The target is UbiE from Nocardiopsis, a C-methylase of ubiquinone and menaquinone biosynthesis. The site of interest spans loops, helices and strands, and mixes aromatic and other hydrophobic side chains with charged ones. Facing it is a minibinder of 63 residues, which meets the target with two helices.

Target sequence: MVSTAGEDMNVRRPWTGRGRAEPWEGPALRRTREILCAGARERTLEVGVGTGANLRYYPPQVRLTAIDTDSAALASARKRSEELGLVARFTEGDALSLDFPDEGFETVVCMLALDTVDDRARALREMYRVLVPGGRLLAAERIPRARLLPRLSARRREHRRAPREEAAEAGFRVGHHDRLFFGTVERMVAHRP

Starting binder: PTEEQLEIFLDMIDGLFALMKLKASVAKRMKSGDKEKTLDAIDEAYISLEKITEKYLKKYIAQ

Predicted starting complex, target first:
């Protein structure tokens, strides 16, 4: 009956499919979450938080606000935040009309959320609006199929811009960018000048 | 790579994302009973498809 084997000294449990923090996800996406969230500074807005897959990766000093349109997903994210001991604000919100003042955040994080909105350009302009000058967008988004297929992109030019091009059109200065997930996801760091 | 090979590859990628969406939907909406088994089955399908996608990429896409 020795307490050295007690689970109380280690809050992280081995993977059991039920007792782990999350079900399995591919290492490329997990590493992307780690990298993007580690770059967050000061007041941070996560757009499209979902059930909170990124939450464990934010530095504890970050002042996190997280939004999603899906109230059930937000409930799951709040529960996970409590389990992690993370202090964060969760609010139902629409990326097309962010209920925040201009220049209220130093960081915006947006991962795999743009495919869920009807107007990607408008969402990016709203993210730009709420960032301070010098603030950063940290994003990873799918590259449209039409951009990846030469013949398809030639036939259908509508909505075939890479995520970094969409960000530039919204006013961002795109810095580092690369591709991951078999070359189909674009990750970037972009600044509001 | 041929256009057909690229289409198949991108269909595989769409499949991986569809499984991610299904997992999220099950996690949010499925109540007790077989929820855990269903999530495990989705994870197994994802891992299998990911392995096939990687082999396809190496053989036909990336050369």
């Amino acid at each position: 009956m020795v307490s050295t084997a007690g689970e109380d000294m280690n809050v992280r449990r081995p993977w059991t499919g039920r007792g782990r923090a999350e079900p399995w996800e591919g290492p490329a996406l997990r590493r992307t979450r780690e990298i993007l969230c580690a770059g967050a500074r000061e007041r941070t807005l996560e757009v499209g938080v979902g059930t909170g897959a990124n939450l464990r990766y934010y530095p504890p000093q970050v002042r996190l606000t997280a939004i999603d349109t899906d109230s059930a997903a937000l409930a799951s994210a709040r529960k996970r935040s409590e389990e992690l001991g993370l202090v964060a604000r969760f609010t139902e919100g629409d990326a097309l009309s962010l209920d925040f003042p201009d220049e209220g955040f130093e960081t915006v994080v947006c991962m795999l959320a743009l495919d869920t909105v009807d107007d990607r350009a408008r969402a990016l302009r709203e993210m730009y609006r709420v960032l301070v000058p010098g603030g950063r967008l940290l994003a990873a988004e799918r590259i449209p199929r039409a951009r990846l297929l030469p013949r398809l992109s030639a036939r259908r030019r509508e909505h075939r811009r890479a995520p970094r091009e969409e960000a530039a059109e919204a006013g961002f200065r795109v810095g580092h960018h690369d591709r991951l997930f078999f070359g189909t996801v674009e990750r970037m760091v972009a600044h509001r000048p | 790579p041929t256009e057909e090979q690229l289409e198949i590859f991108l269909d595989m990628i769409d499949g991986l994302f569809a499984l991610m969406k299904l997992k999220a939907s099950v996690a949010k909406r499925m109540k007790s009973g077989d929820k855990e088994k269903t999530l495990d089955a989705i994870d197994e399908a994802y891992i299998s498809l990911e392995k096939i996608t990687e082999k396809y990429l190496k053989k036909y896409i990336a050369q």

Every structure here is computed, and every change in binding is predicted rather than measured. At the start, the binder's first helix runs from the target's Leu149 and Arg145, past Phe181, to Asp70, while the second lies against the target's Trp24 and Phe182. Each trial is compared with the reference, the best design so far, beginning with the starting binder.

## Trial 1: E3D

Would the binder bind better or worse after E3D?

Prediction: Neither, it should be similar. Near the start of the first helix, Glu3 forms a salt bridge with the target's Arg151. Aspartate is one carbon shorter but keeps both the charge and the bridge, so the extra reach seems unnecessary. The reference is unchanged.

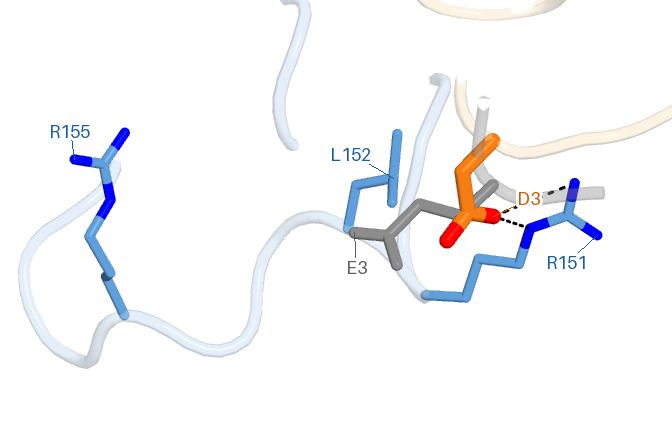
E3D with the old side chain in gray, the new one in orange, and target residues Arg151, Leu152 and Arg155 in blue. Only one of the repeated predictions is pictured each time, with dashes for its possible hydrogen bonds; the discussion ignores those that don't recur across predictions.

## Trial 2: A27I

What effect does A27I have on binding?

Prediction: A favourable one, with binding expected to improve. Ala27, late in the first helix, has no consistent partner on the target. Isoleucine reaches the target's Thr51, probably burying surface that a lone methyl group cannot cover. This variant becomes the reference.

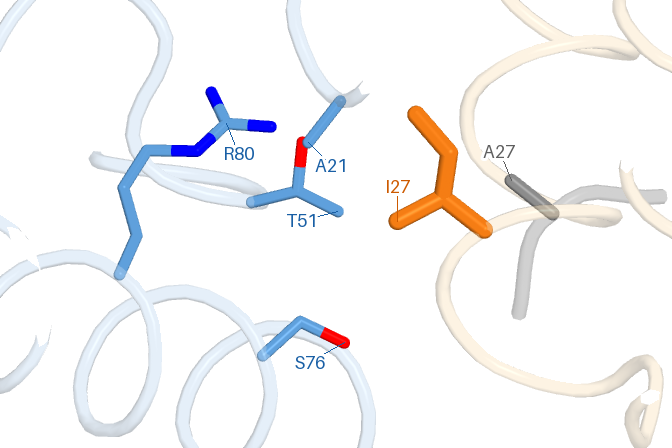
A27I with target residues Ala21, Thr51, Ser76 and Arg80.

## Trial 3: F17L

Would F17L be a gain or a loss for binding?

Prediction: A large loss. Midway along the first helix, Phe17 nestles against the target's Leu112, Arg142 and Phe181. With leucine there, the binder can no longer be placed reliably on the target. Hydrophobicity alone appears insufficient at a spot suited to a broad, flat ring, and Phe17 stays.

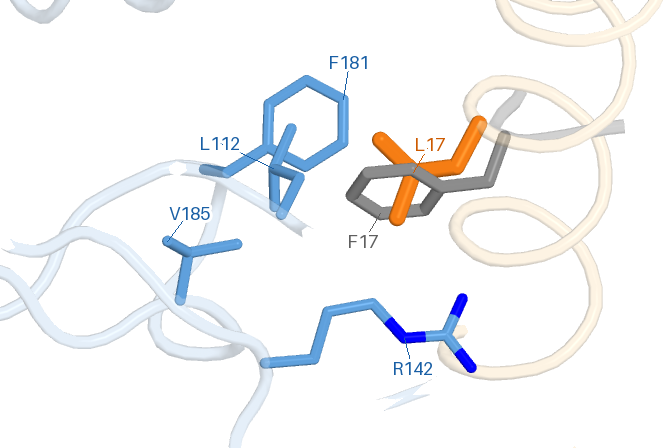
F17L with target residues Leu112, Arg142, Phe181 and Val185.

## Trial 4: E7R

Does the binder do better or worse with E7R?

Prediction: Neither, binding should be much the same. Glu7, on the first helix, pairs with the target's Arg145 and rests on Leu149. Arginine only grazes those two and Leu152, and the binder's Ile13 loses contact with the target's Phe181. The salt bridge appears dispensable, but the mutation is not kept.

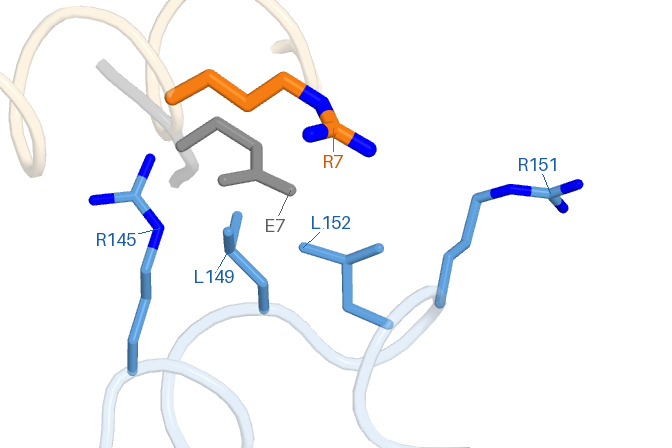
E7R with target residues Arg145, Leu149, Arg151 and Leu152.

## Trial 5: E50D

How does E50D affect binding?

Prediction: The effect is about neutral. Glu50, on the second helix, lies against the target's Phe182, which the shorter aspartate hardly reaches. Meanwhile the binder's Leu16 picks up a contact with that ring, perhaps making up the difference. The reference keeps Glu50.

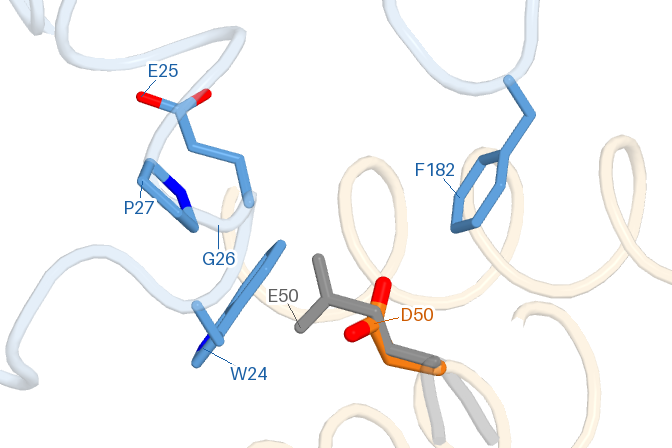
E50D with target residues Trp24, Glu25, Gly26, Pro27 and Phe182.

## Trial 6: K23L and K28M

Are K23L and K28M together a gain or a loss?

Prediction: A heavy loss. On the first helix, Lys23 touches the target's Pro23, while Lys28 meets Ala72 and Ala73 and forms a salt bridge with Asp70. Making both hydrophobic leaves no dependable model of the complex. Lost charge may contribute, but the two effects cannot be separated, and neither mutation is kept.

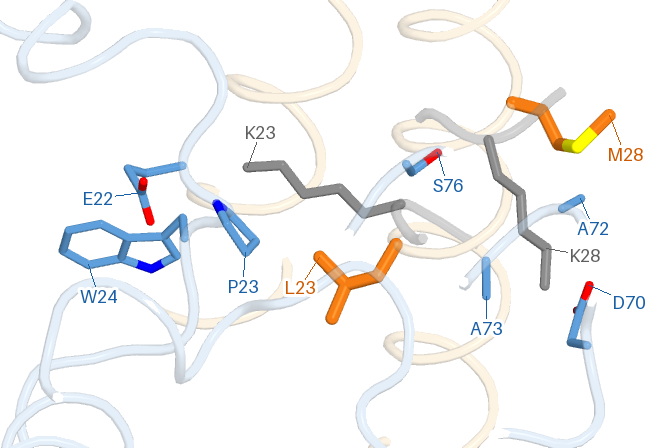
K23L and K28M laid onto the reference's pose, with target residues including Pro23, Trp24, Asp70 and Ala73.

## Trial 7: F17D

Would binding be better or worse after F17D?

Prediction: Far worse, apparently. The binder gives up the ring that contacts the target's Leu112, Arg142 and Phe181, and no convincing bound arrangement emerges. Aspartate might look like a partner for Arg142, but it probably leaves a gap and puts a charge among hydrophobic neighbours. The reference stands.

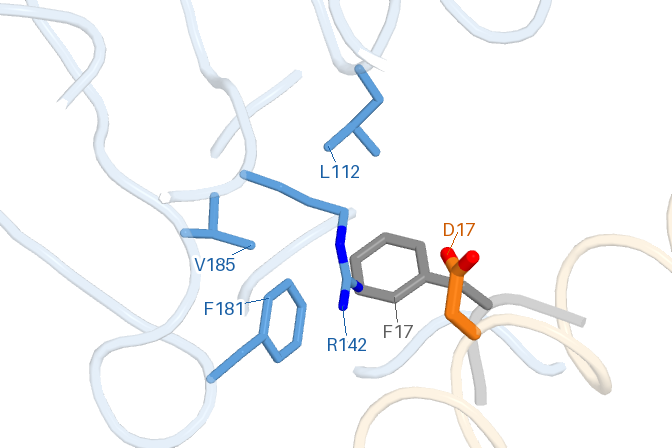
F17D with target residues Leu112, Arg142, Phe181 and Val185.

## Trial 8: D43K

What does D43K do to binding?

Prediction: Binding suffers badly. Asp43, on the second helix, sits against the target's Trp24, and with lysine the binder's placement becomes uncertain. The longer chain or reversed charge could be responsible, though the original contact does not explain so large an effect. Asp43 is retained.

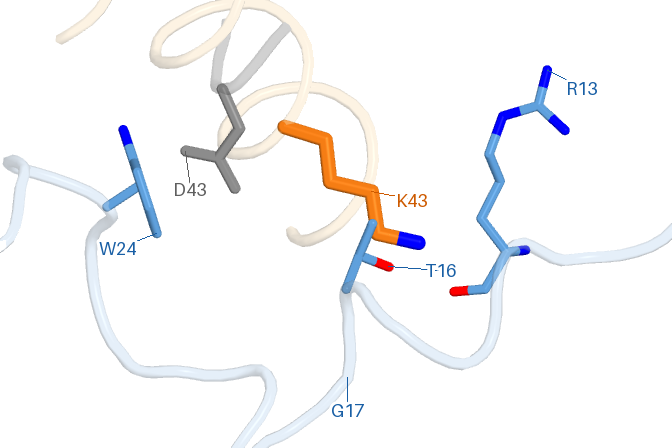
D43K laid onto the reference's pose, with target residues Arg13, Thr16, Gly17 and Trp24.

## Trial 9: D43K and E50Y

Would D43K combined with E50Y be a gain or a loss?

Prediction: A large loss. In the reference, these second-helix positions touch the target's Trp24 and Phe182 respectively, but the double mutant has no clear way of sitting on the target. Since D43K is this damaging by itself, the result says little about the tyrosine. The pair is dropped.

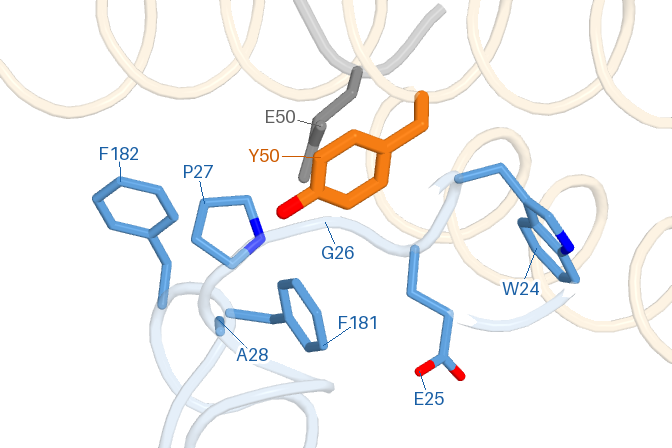
E50Y with target residues including Trp24, Gly26, Phe181 and Phe182.

## Trial 10: K28A

Would the binder bind better or worse after K28A?

Prediction: Better. Alanine gives up Lys28's salt bridge to the target's Asp70 but still touches Ala72 and Ala73. The binder's neighbouring Arg29 now pairs with Asp70 and contacts Ala72, so a small residue at 28 may make room for it. Farther away, the binder's Glu7 trades its bridge to the target's Arg145 for contact with Leu152. K28A joins A27I in the reference.

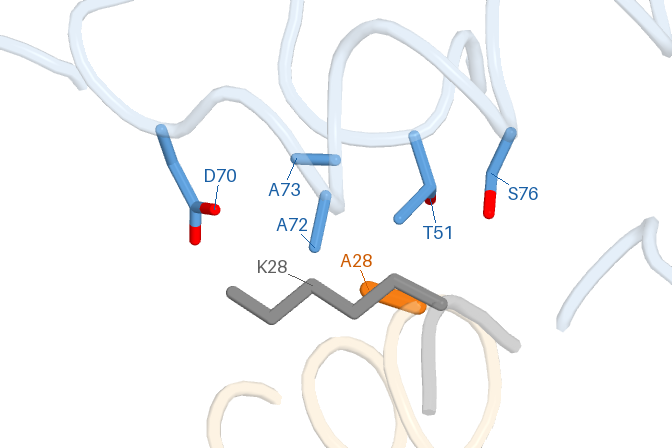
K28A with target residues Thr51, Asp70, Ala72, Ala73 and Ser76.

## Trial 11: D11E and F17I

What is the joint effect of D11E and F17I?

Prediction: Strongly unfavourable. On the first helix, Asp11 forms a salt bridge with the target's Arg145, which glutamate merely brushes. Isoleucine at 17 keeps the target's Arg142 and Phe181 but misses Leu112 and Val185. The binder's Met20 and Ile27 also lose the target's Phe181 and Pro23, respectively. Removing the ring is a plausible cause given the earlier Phe17 variants, though D11E may contribute. Neither is kept.

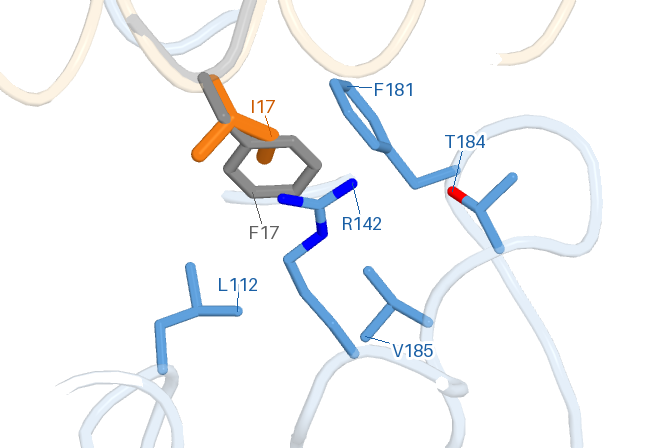
F17I with target residues Leu112, Arg142, Phe181, Thr184 and Val185.

## Trial 12: L16P

Is L16P a gain or a loss for binding?

Prediction: A severe loss. The binder's Leu16 leans on the target's Phe181, and the proline variant yields no trustworthy complex. Proline lacks the backbone hydrogen needed for helical hydrogen bonding, so it probably distorts the middle of the first helix. Leu16 stays.

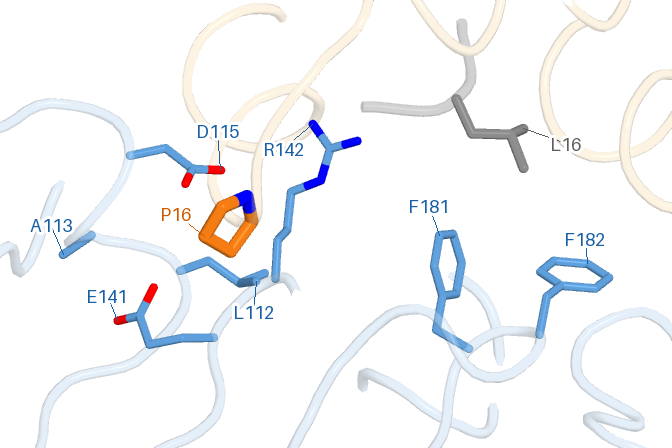
L16P laid onto the reference's pose, with target residues including Leu112, Arg142, Phe181 and Phe182.

## Trial 13: E54D

Does binding get better or worse with E54D?

Prediction: Much worse, it seems. Glu54, on the second helix, only skims the target's Phe182, yet shortening it leaves the binder without a well-defined position. The contacts do not account for this, although aspartate's lower tendency to form helices might play a part. The reference keeps glutamate.

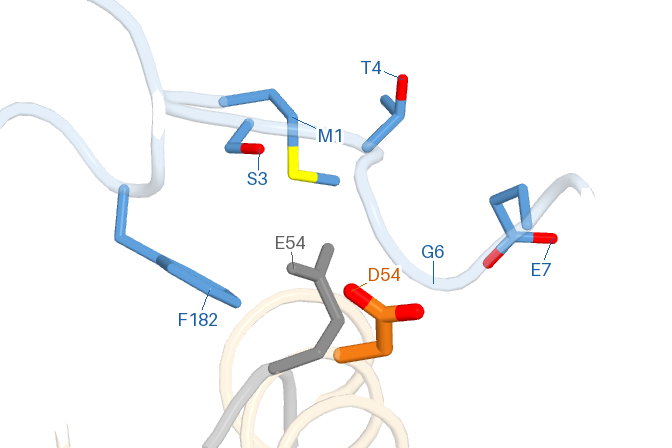
E54D laid onto the reference's pose, with target residues including Ser3, Thr4, Gly6 and Phe182.

## Trial 14: L6M

How does binding respond to L6M?

Prediction: It is essentially unaltered. Leu6, early in the first helix, contacts the target's Leu149. Methionine, also hydrophobic, reaches Leu148 as well, while the binder's Glu7 loses the target's Leu152. These small shifts may cancel, and the mutation is not carried forward.

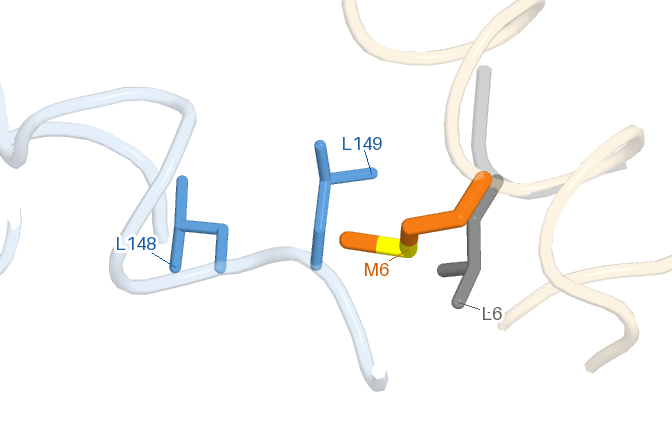
L6M with target residues Leu148 and Leu149.

## Trial 15: F9E and L10F

Would F9E with L10F be a gain or a loss?

Prediction: A major loss. On the first helix, Phe9 rests on the target's Phe182, whereas glutamate finds no lasting partner. Phenylalanine at 10 keeps leucine's contacts with the target's Arg145, Leu148 and Leu149, adding Thr184 and a backbone hydrogen bond to Arg145. The binder's Glu7 regains its bridge to Arg145, and its Leu57 replaces Glu50 against Phe182. Losing aromatic packing at 9 may outweigh the additions, but neither mutation is tested alone. Both are discarded.

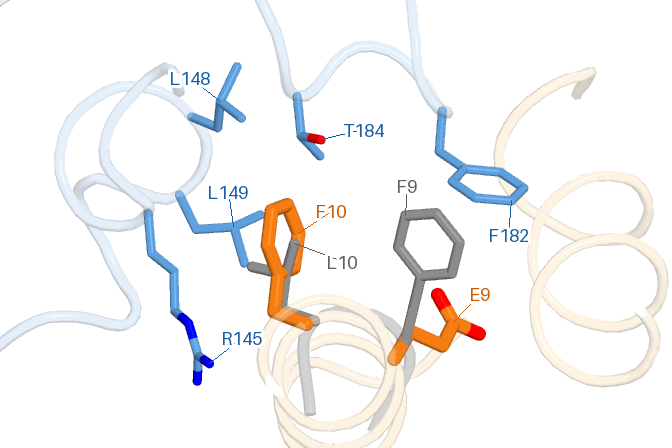
F9E and L10F with target residues Arg145, Leu148, Leu149, Phe182 and Thr184.

## Trial 16: E7K and E50Y

Would the binder bind better or worse after E7K and E50Y?

Prediction: Better. Where Glu50 touches only the target's Phe182, tyrosine spreads across Trp24, Gly26, Phe181 and Phe182. The binder's Tyr46 now meets the target's Glu25 and hydrogen bonds to its backbone. Lysine at 7 exchanges contact with the target's Leu152 for a backbone hydrogen bond to Arg145. In return, the binder's Lys23 loses its hydrogen bond to the target's Trp24 backbone, and Ile27 loses Pro23. The broader aromatic packing is an appealing explanation, but the credit belongs to the pair, and both enter the reference.

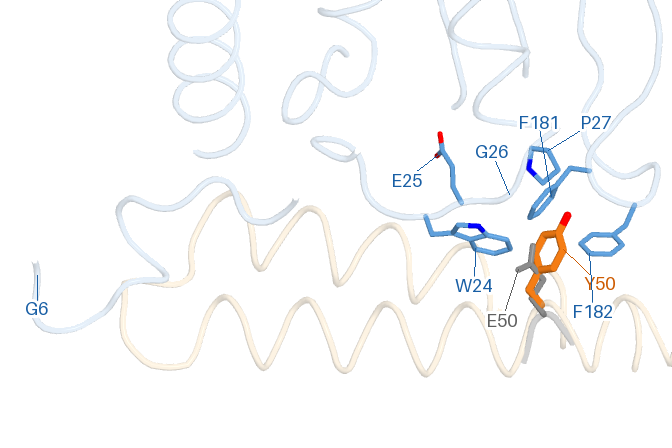
E50Y with target residues including Trp24, Glu25, Gly26, Phe181 and Phe182.

## What this target wants

The best design overall carries E7K, A27I, K28A and E50Y, and is predicted to bind far better than the start, with a confidently modelled interface.

Final binder: PTEEQLKIFLDMIDGLFALMKLKASVIARMKSGDKEKTLDAIDEAYISLYKITEKYLKKYIAQ

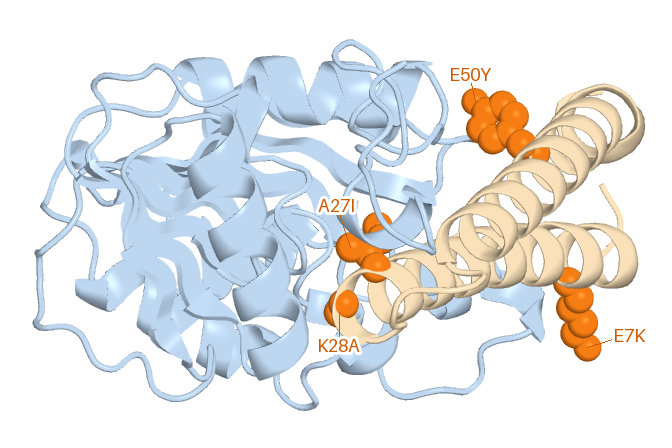
The whole final complex, with the target in pale blue, the binder in pale orange and side chains that differ from the start as orange spheres.

The predictions favour a hydrophobic stripe along the binder's first helix, centred on an aromatic ring at 17 against the target's Leu112, Arg142 and Phe181. Around it, the binder's Phe9, Ile13, Leu16 and Met20 cover the target's Phe181 and Phe182, while Leu6 and Leu10 meet the patch around Leu149. Acidic side chains at binder positions 11 and 14 complement the target's Arg145, with Asp14 also pairing with Arg142.

Toward the end of that helix, the preferred arrangement is isoleucine at 27 against the target's Thr51, a small residue at 28, and Arg29 paired with the target's Asp70. On the second helix, the best model has Tyr46, Ile47 and Tyr50 gathered around the target's Trp24, with Tyr50 extending to Phe181 and Phe182.

Binder positions 3, 6 and 7 appear tolerant of the substitutions tried. The predictions argue against replacing Phe17, putting proline at 16 or lysine at 43, making 23 and 28 hydrophobic together, or combining F9E with L10F. They also favour keeping glutamate at 54, where even a conservative shortening is expected to be costly.